Design review: a minibinder against a DUF433 domain-containing protein

A lone tryptophan marks the binding site on the target, a DUF433 domain-containing protein. Around it, helices and loops present methionines, a phenylalanine and several glutamates.

Target sequence: MVIVMRIEINDYIVSDSGICGGTPTFSGTRIMVWQVLEMLEGGMSVEEIISSFGVPLKKEHISAALNYAGIIAKGRDNVVIGIDR

Starting binder, 92 residues: QLFAELNLTDKQIEESIEAIVEVMTKNGVPEEAKEIFKNILKKLGKKRREKKFRHAYMLVEYIKNNFDVSPATIQALREAVEAQHRAVAAQQ

A model of the two together, with the target as the first chain:
Amino acid sequence: MVIVMRIEINDYIVSDSGICGGTPTFSGTRIMVWQVLEMLEGGMSVEEIISSFGVPLKKEHISAALNYAGIIAKGRDNVVIGIDR
Amino acid sequence: QLFAELNLTDKQIEESIEAIVEVMTKNGVPEEAKEIFKNILKKLGKKRREKKFRHAYMLVEYIKNNFDVSPATIQALREAVEAQHRAVAAQQ
């Protein structure tokens, strides 16, 4: 029996093993957080990003993605993660 | 990967998009996926030209995860992006 794991990272971002292999996505979508971060890095505005997909994102999703990235950047330490080399 | 080292012209960007979209059409990629690919890649091209092929690969991954497209079709799209990358690099 396969166990499906779902972790709510914050109000808008989830990691669900049945969706994109557990890569963080926006809740209720199959849009990966890293893709939005790359669009921001590529110079697209928040408004351009939220209107680019067939599934509407909100400004809150973009804010949550930046918050998530900020937490990772601020909290990245010498923590050993047993499943990730 | 040479994404950050290429300084693409508008003509090279448009020709590359057209070539990749042609492969999408030949492989039955849904029209919505093709339109999203074209629109996002054109916008990114206007803002960050030197990263165009990295963004093309990112958009192929988006299509893989959001549309019912076979693994063989996804591989064909990746190869189309690589072919355009090599063609443009040879013009440098």

Every structure and binding outcome here comes from computation rather than experiment. Each mutant is built from and compared with the baseline, the best design so far. Substitutions are always in the binder, and target residues are labelled as such.

The first mutant is Leu44→Trp/Met58→Lys/Tyr62→Leu. Predicted outcome: a large loss of affinity. In the baseline, Leu44 on helix 2 and Met58 on helix 3 both lie against target Met39, while Tyr62 meets target Phe53. The mutant cannot be placed reliably; added bulk or charge may disrupt this nonpolar patch.

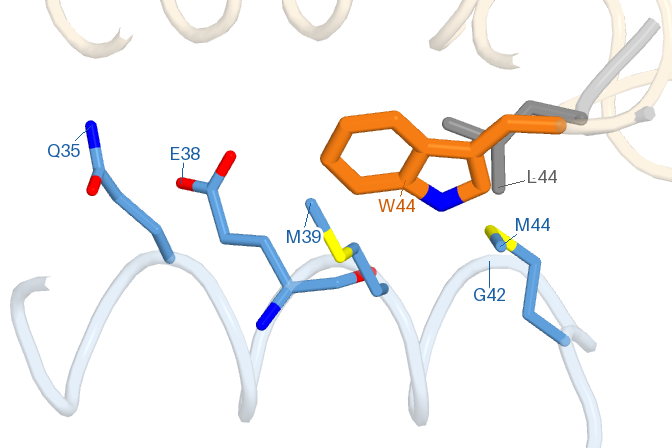
Leu44→Trp laid onto the baseline pose, with the old side chain gray, the new one orange, and target residues including Met39, Gly42 and Met44 blue. Here and below, any dashes link polar atoms that lie close in one sampled model; some don't hold up in repeat predictions, and the text doesn't count them.

His55→Lys/Tyr62→Ile/Asn65→Tyr, all on helix 3, is modelled as a strongly affinity-reducing change. His55 only grazes the target, whereas Tyr62 rests on target Phe53 and Asn65 on target Cys20. No dependable complex emerges, so the cause stays open.

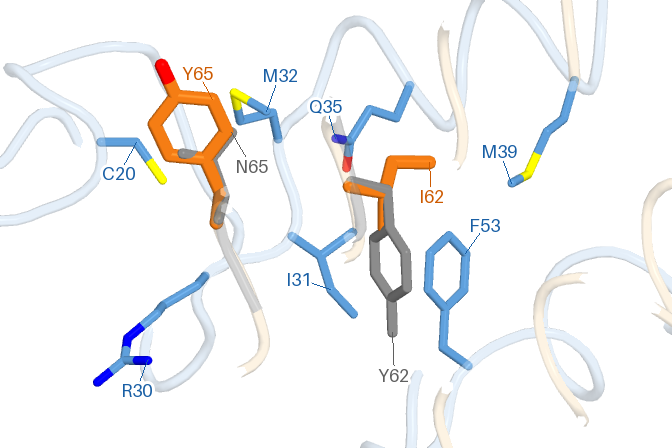
Tyr62→Ile/Asn65→Tyr near target Cys20, Arg30, Met32 and Phe53.

Arg48→Tyr/Met58→Glu is a large predicted loss for binding. It removes a salt bridge from helix 2 to target Glu41 and puts an acid where methionine meets target Trp34, Gln35 and Met39. The new pose is uncertain, but burying a carboxylate near target Glu38 is plausibly costly.

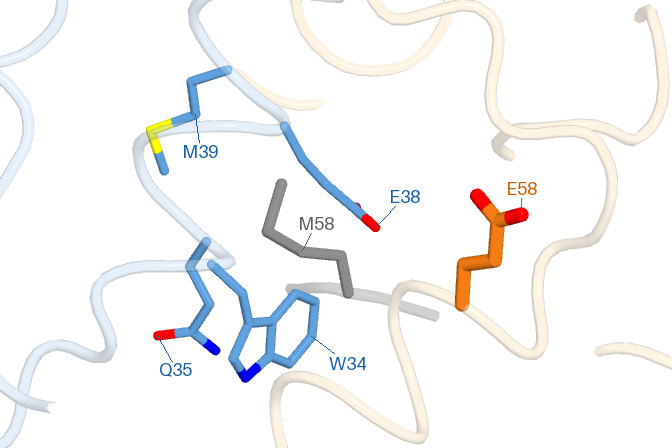
Met58→Glu laid onto the baseline pose, beside target Trp34, Gln35, Glu38 and Met39.

Lys51→Phe/Glu61→Asp leaves a binder predicted to be stronger, and it becomes the baseline. Loop residue 51 gives up its salt bridge to target Glu41, and neighbouring Lys52 takes it over. Arg54 and His55 also engage target Glu38. Residue 61 only brushes the target before and after, so the benefit may be indirect.

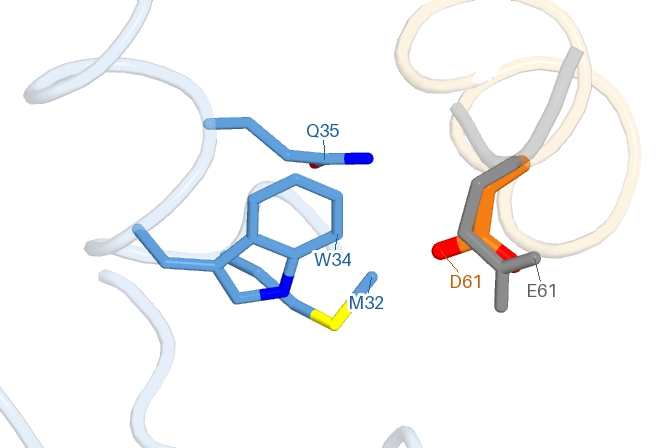
Glu61→Asp near target Met32, Trp34 and Gln35.

For Ile40→Arg/Lys47→Tyr/Asp61→Tyr, computed binding is sharply down. On helix 2, Ile40 normally nestles against target Met39, Ser52 and Phe53, and Lys47 pairs with target Glu48. The mutant has no trustworthy pose; charging a nonpolar contact and removing an ion pair could both contribute.

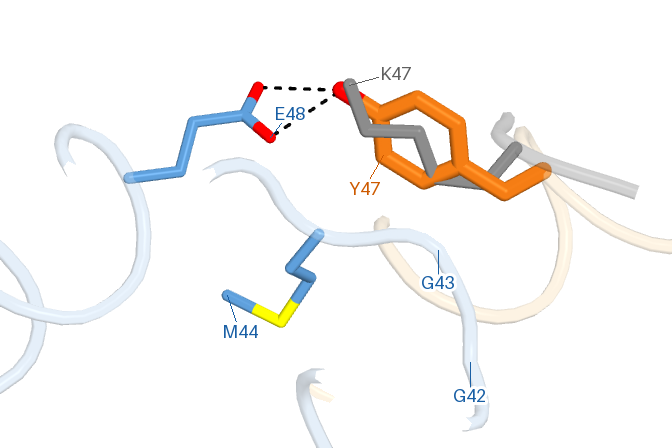
Lys47→Tyr near target Gly43, Met44 and Glu48.

Next is Ile36→Tyr/Arg48→Asn. Predicted outcome: a large loss of affinity. Ile36 on helix 2 leans on target Phe53, while Arg48 has no lasting contact in this baseline. Crowding by the tyrosine is a reasonable guess, though there is no reliable complex to confirm it.

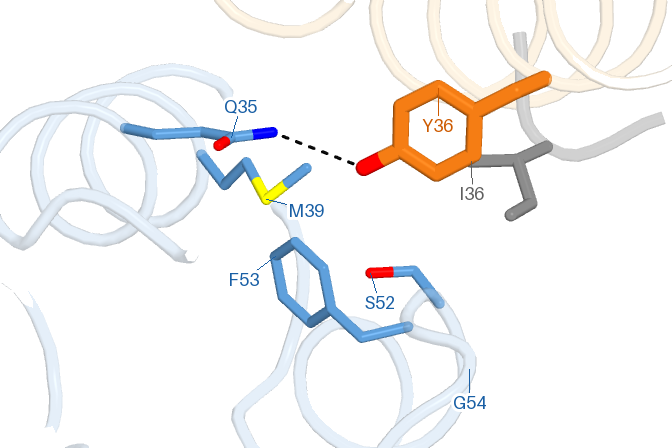
Ile36→Tyr near target Met39, Ser52 and Phe53.

In the modelled complex, Ile40→Val/Met58→Ile is an affinity-reducing change. The shorter Val40 touches target Met44 but loses target Met39, Ser52 and Phe53. Ile58 adds contacts with target Glu38 and Met39, and Lys43 gains a hydrogen bond to target Ser52. These additions apparently do not repay the lost packing.

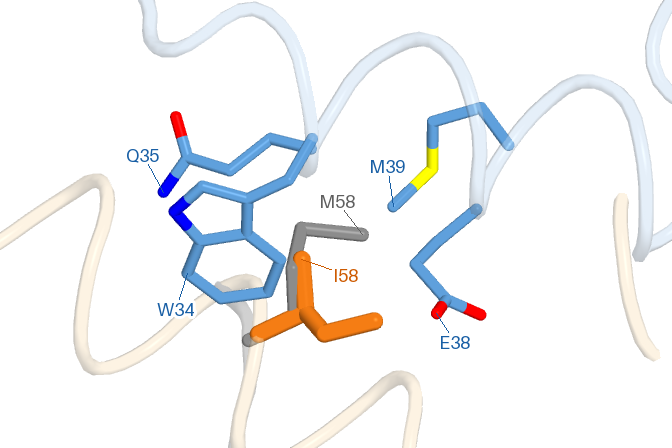
Met58→Ile beside target Trp34, Gln35, Glu38 and Met39.

Lys43→Ile/His55→Lys/Asn65→Phe is a predicted gain for binding, and all three carry forward. Ile43 on helix 2 keeps contact with target Glu48 and, along with Ile40, now reaches target Met44. Lys55 adds salt bridges to target Glu38 and Glu41. Phe65 retains target Cys20 and the backbone hydrogen bond to target Arg30, and extends onto target Met32. Each side chain seems to suit its surroundings, but none is tested alone.

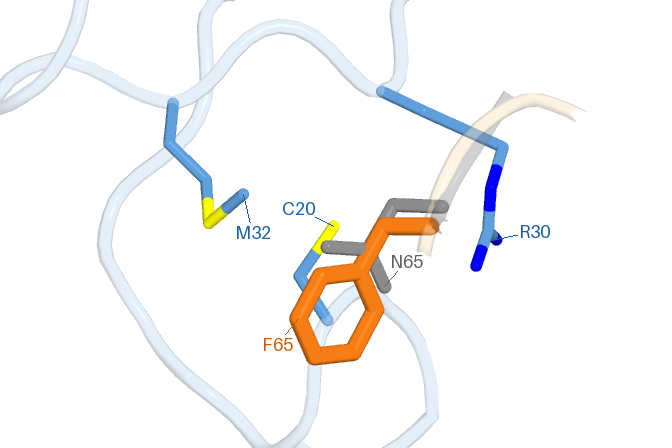
Asn65→Phe beside target Cys20, Arg30 and Met32.

Leu44→Tyr/Arg48→Asp/Arg54→Lys leaves a binder expected to be much weaker. Tyr44 adds target Met39 to leucine's contacts, but positions 48, 52 and 54 all lose salt bridges to target Glu41, and 54 also lets go of target Glu38. Repulsion by the aspartate or displacement by the larger ring could explain this retreat.

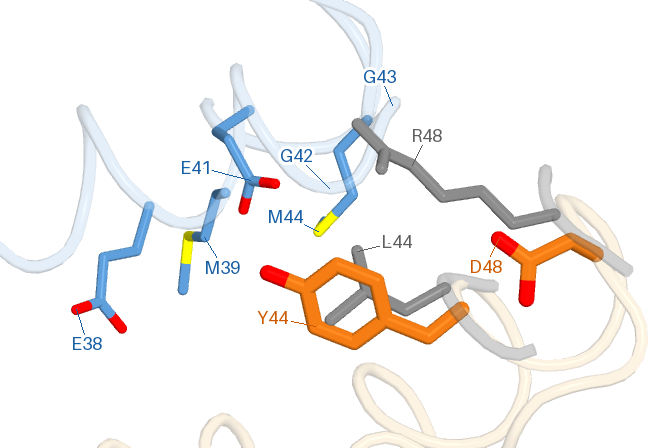
Leu44→Tyr/Arg48→Asp near target Met39, Glu41, Gly42 and Met44.

The call for Arg48→His/Asn66→Ala is that predicted binding is down. His48 trades target Glu41 for target Gly43, Met44 and Glu48. On helix 3, Ala66 cannot make asparagine's hydrogen bond to the backbone of target Arg30, and Asp61 slips off target Trp34. Loosening that helix may outweigh the histidine's new contacts.

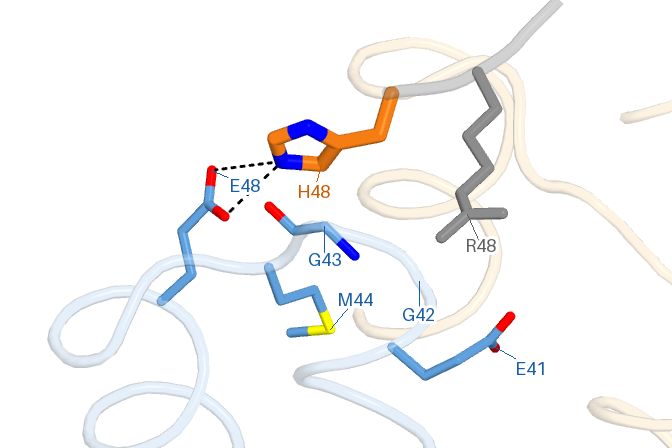
Arg48→His near target Glu41, Gly43, Met44 and Glu48.

For Lys47→Tyr/Arg48→Lys/Asn66→Tyr, the predicted outcome is a large loss of affinity. Bulky rings replace the lysine that pairs with target Glu48 and the asparagine that bonds to target Arg30, while position 48 keeps its charge. The tyrosines seem the likelier cause, but the pose is too uncertain to tell.

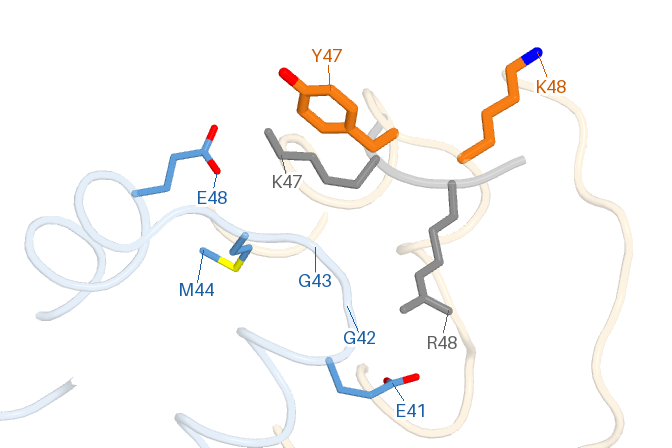
Lys47→Tyr/Arg48→Lys laid onto the baseline pose, near target Glu41, Met44 and Glu48.

Phe65→Met/Asn66→Met is computed to be strongly affinity-reducing. The methionines still touch target Cys20 and Arg30, but contact with target Met32 and hydrogen bonding to target Arg30 disappear. Met58 also loses its backbone bond to target Gln35. Flexible nonpolar chains seem a poor replacement for a ring paired with an amide.

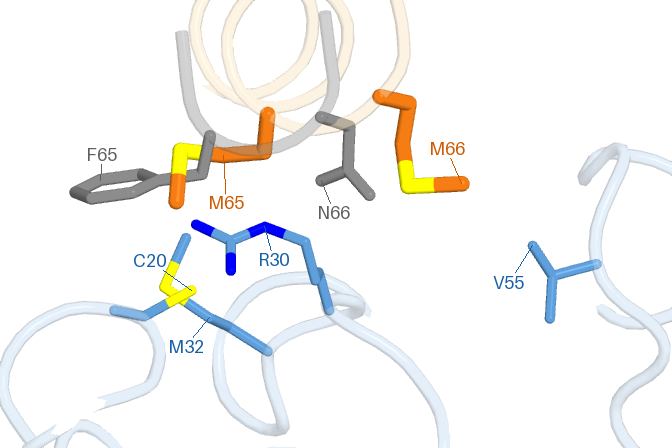
Phe65→Met/Asn66→Met near target Cys20, Arg30 and Met32.

Lys38→Arg/Arg48→Asn/Arg78→Val is a gain for modelled binding and becomes the baseline. Positions 38 on helix 2 and 78 on helix 4 make no persistent target contact. Asn48 surrenders the salt bridge to target Glu41 and just skims target Gly42, while Asp61 gains a hydrogen bond to target Gln35. The contacts explain little of the gain, but that salt bridge appears dispensable.

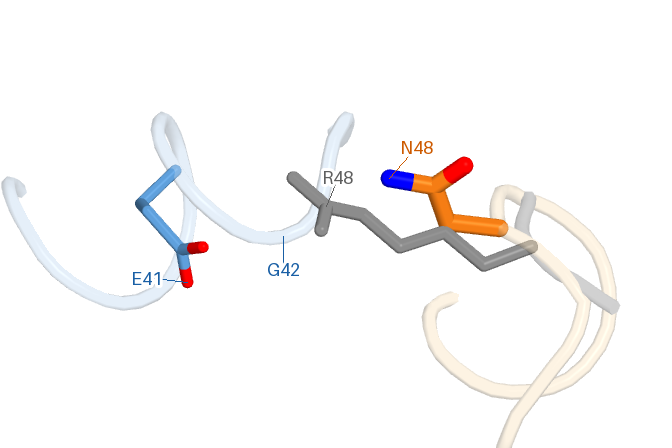
Arg48→Asn near target Glu41 and Gly42.

Leu8→Ile/Arg54→Lys leaves a stronger predicted binder, and both substitutions are kept. Position 8 on helix 1 stays out of the interface. Lys54 retains the salt bridge to target Glu38 but not Glu41, Lys55 loses its hydrogen bond to the target backbone, and Lys47 gains target Met44. No clear cause emerges, although lysine at 54 is evidently tolerated despite appearing in an earlier loss.

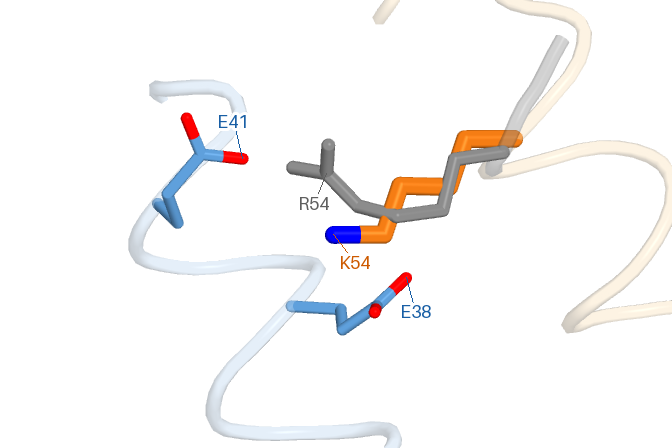
Arg54→Lys beside target Glu38 and Glu41.

With Ile43→Leu/Lys54→Glu/Asp61→Ser, expected binding is down. Leu43 loses target Met44, Glu54 cannot pair with target Glu38, and Ser61 keeps target Trp34 but drops the bond to target Gln35. Contact with target Met39 passes from Ile40 to Met58. Reversing a charge beside a glutamate is a likely cost, though all three substitutions lose something.

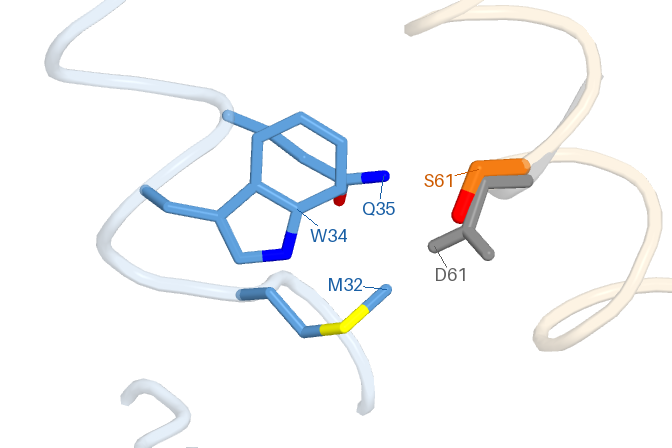
Asp61→Ser near target Met32, Trp34 and Gln35.

Then comes Ile40→Leu/Met58→Tyr. Predicted outcome: a large loss of affinity. Ile40 spans target Met39, Met44, Ser52 and Phe53, and Met58 fits against target Trp34 and Gln35. The mutant finds no convincing placement, suggesting that shape matters at one or both positions.

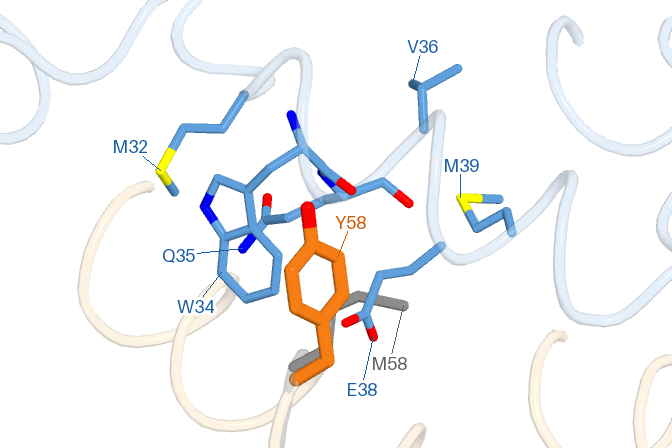
Met58→Tyr laid onto the baseline pose, near target Trp34, Gln35, Glu38 and Met39.

Ile43→Arg/Lys54→Leu is modelled as a strongly affinity-reducing change. Arg43 touches target Glu48 without forming a salt bridge and loses target Met44. Leu54 forfeits the ion pair with target Glu38. Lys52 regains target Glu41, which apparently cannot compensate.

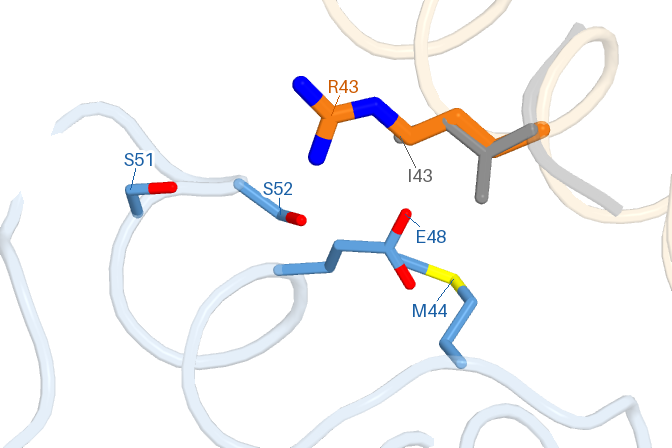
Ile43→Arg near target Met44, Glu48 and Ser52.

The best design overall is the baseline reached with Leu8→Ile/Arg54→Lys: QLFAELNITDKQIEESIEAIVEVMTKNGVPEEAKEIFRNILKILGKKNREFKFKKAYMLVDYIKFNFDVSPATIQALVEAVEAQHRAVAAQQ

Relative to the start, it carries Leu8→Ile/Lys38→Arg/Lys43→Ile/Arg48→Asn/Lys51→Phe/Arg54→Lys/His55→Lys/Glu61→Asp/Asn65→Phe/Arg78→Val. It is predicted to bind far better, through a confidently modelled interface on helices 2 and 3.

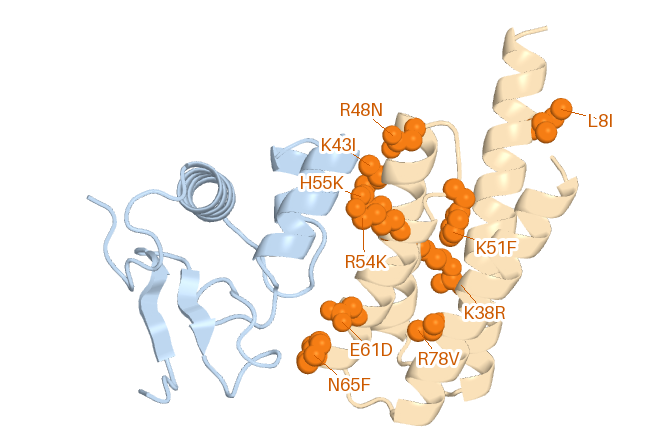
The final complex, with the target pale blue, the binder pale orange, and side chains that differ from the start as orange spheres.

Because every mutant combines substitutions, preferences at single positions remain inferences. On helix 2, the predictions favor aliphatic Ile40, Ile43 and Leu44 around target Met44, with Ile40 also reaching target Met39 and Phe53, and a positive Lys47 facing target Glu48. Position 48 can be neutral and polar: in the final model, Asn48 hydrogen-bonds to the backbone of target Gly42.

On helix 3, they favor positive side chains at 54 and 55 for target Glu38 and Glu41, and flexible Met58 with short, acidic Asp61 against target Trp34 and Gln35. Aromatic Tyr62 covers target Phe53, Phe65 covers target Cys20 and Met32, and the Asn66 amide bonds to the backbone of target Arg30. The predictions disfavor combinations that charge or reshape 40 and 58, put large rings at 36, 44 or 47, remove the positive charge at 54, or give up the rings at 62 and 65 or the amide at 66.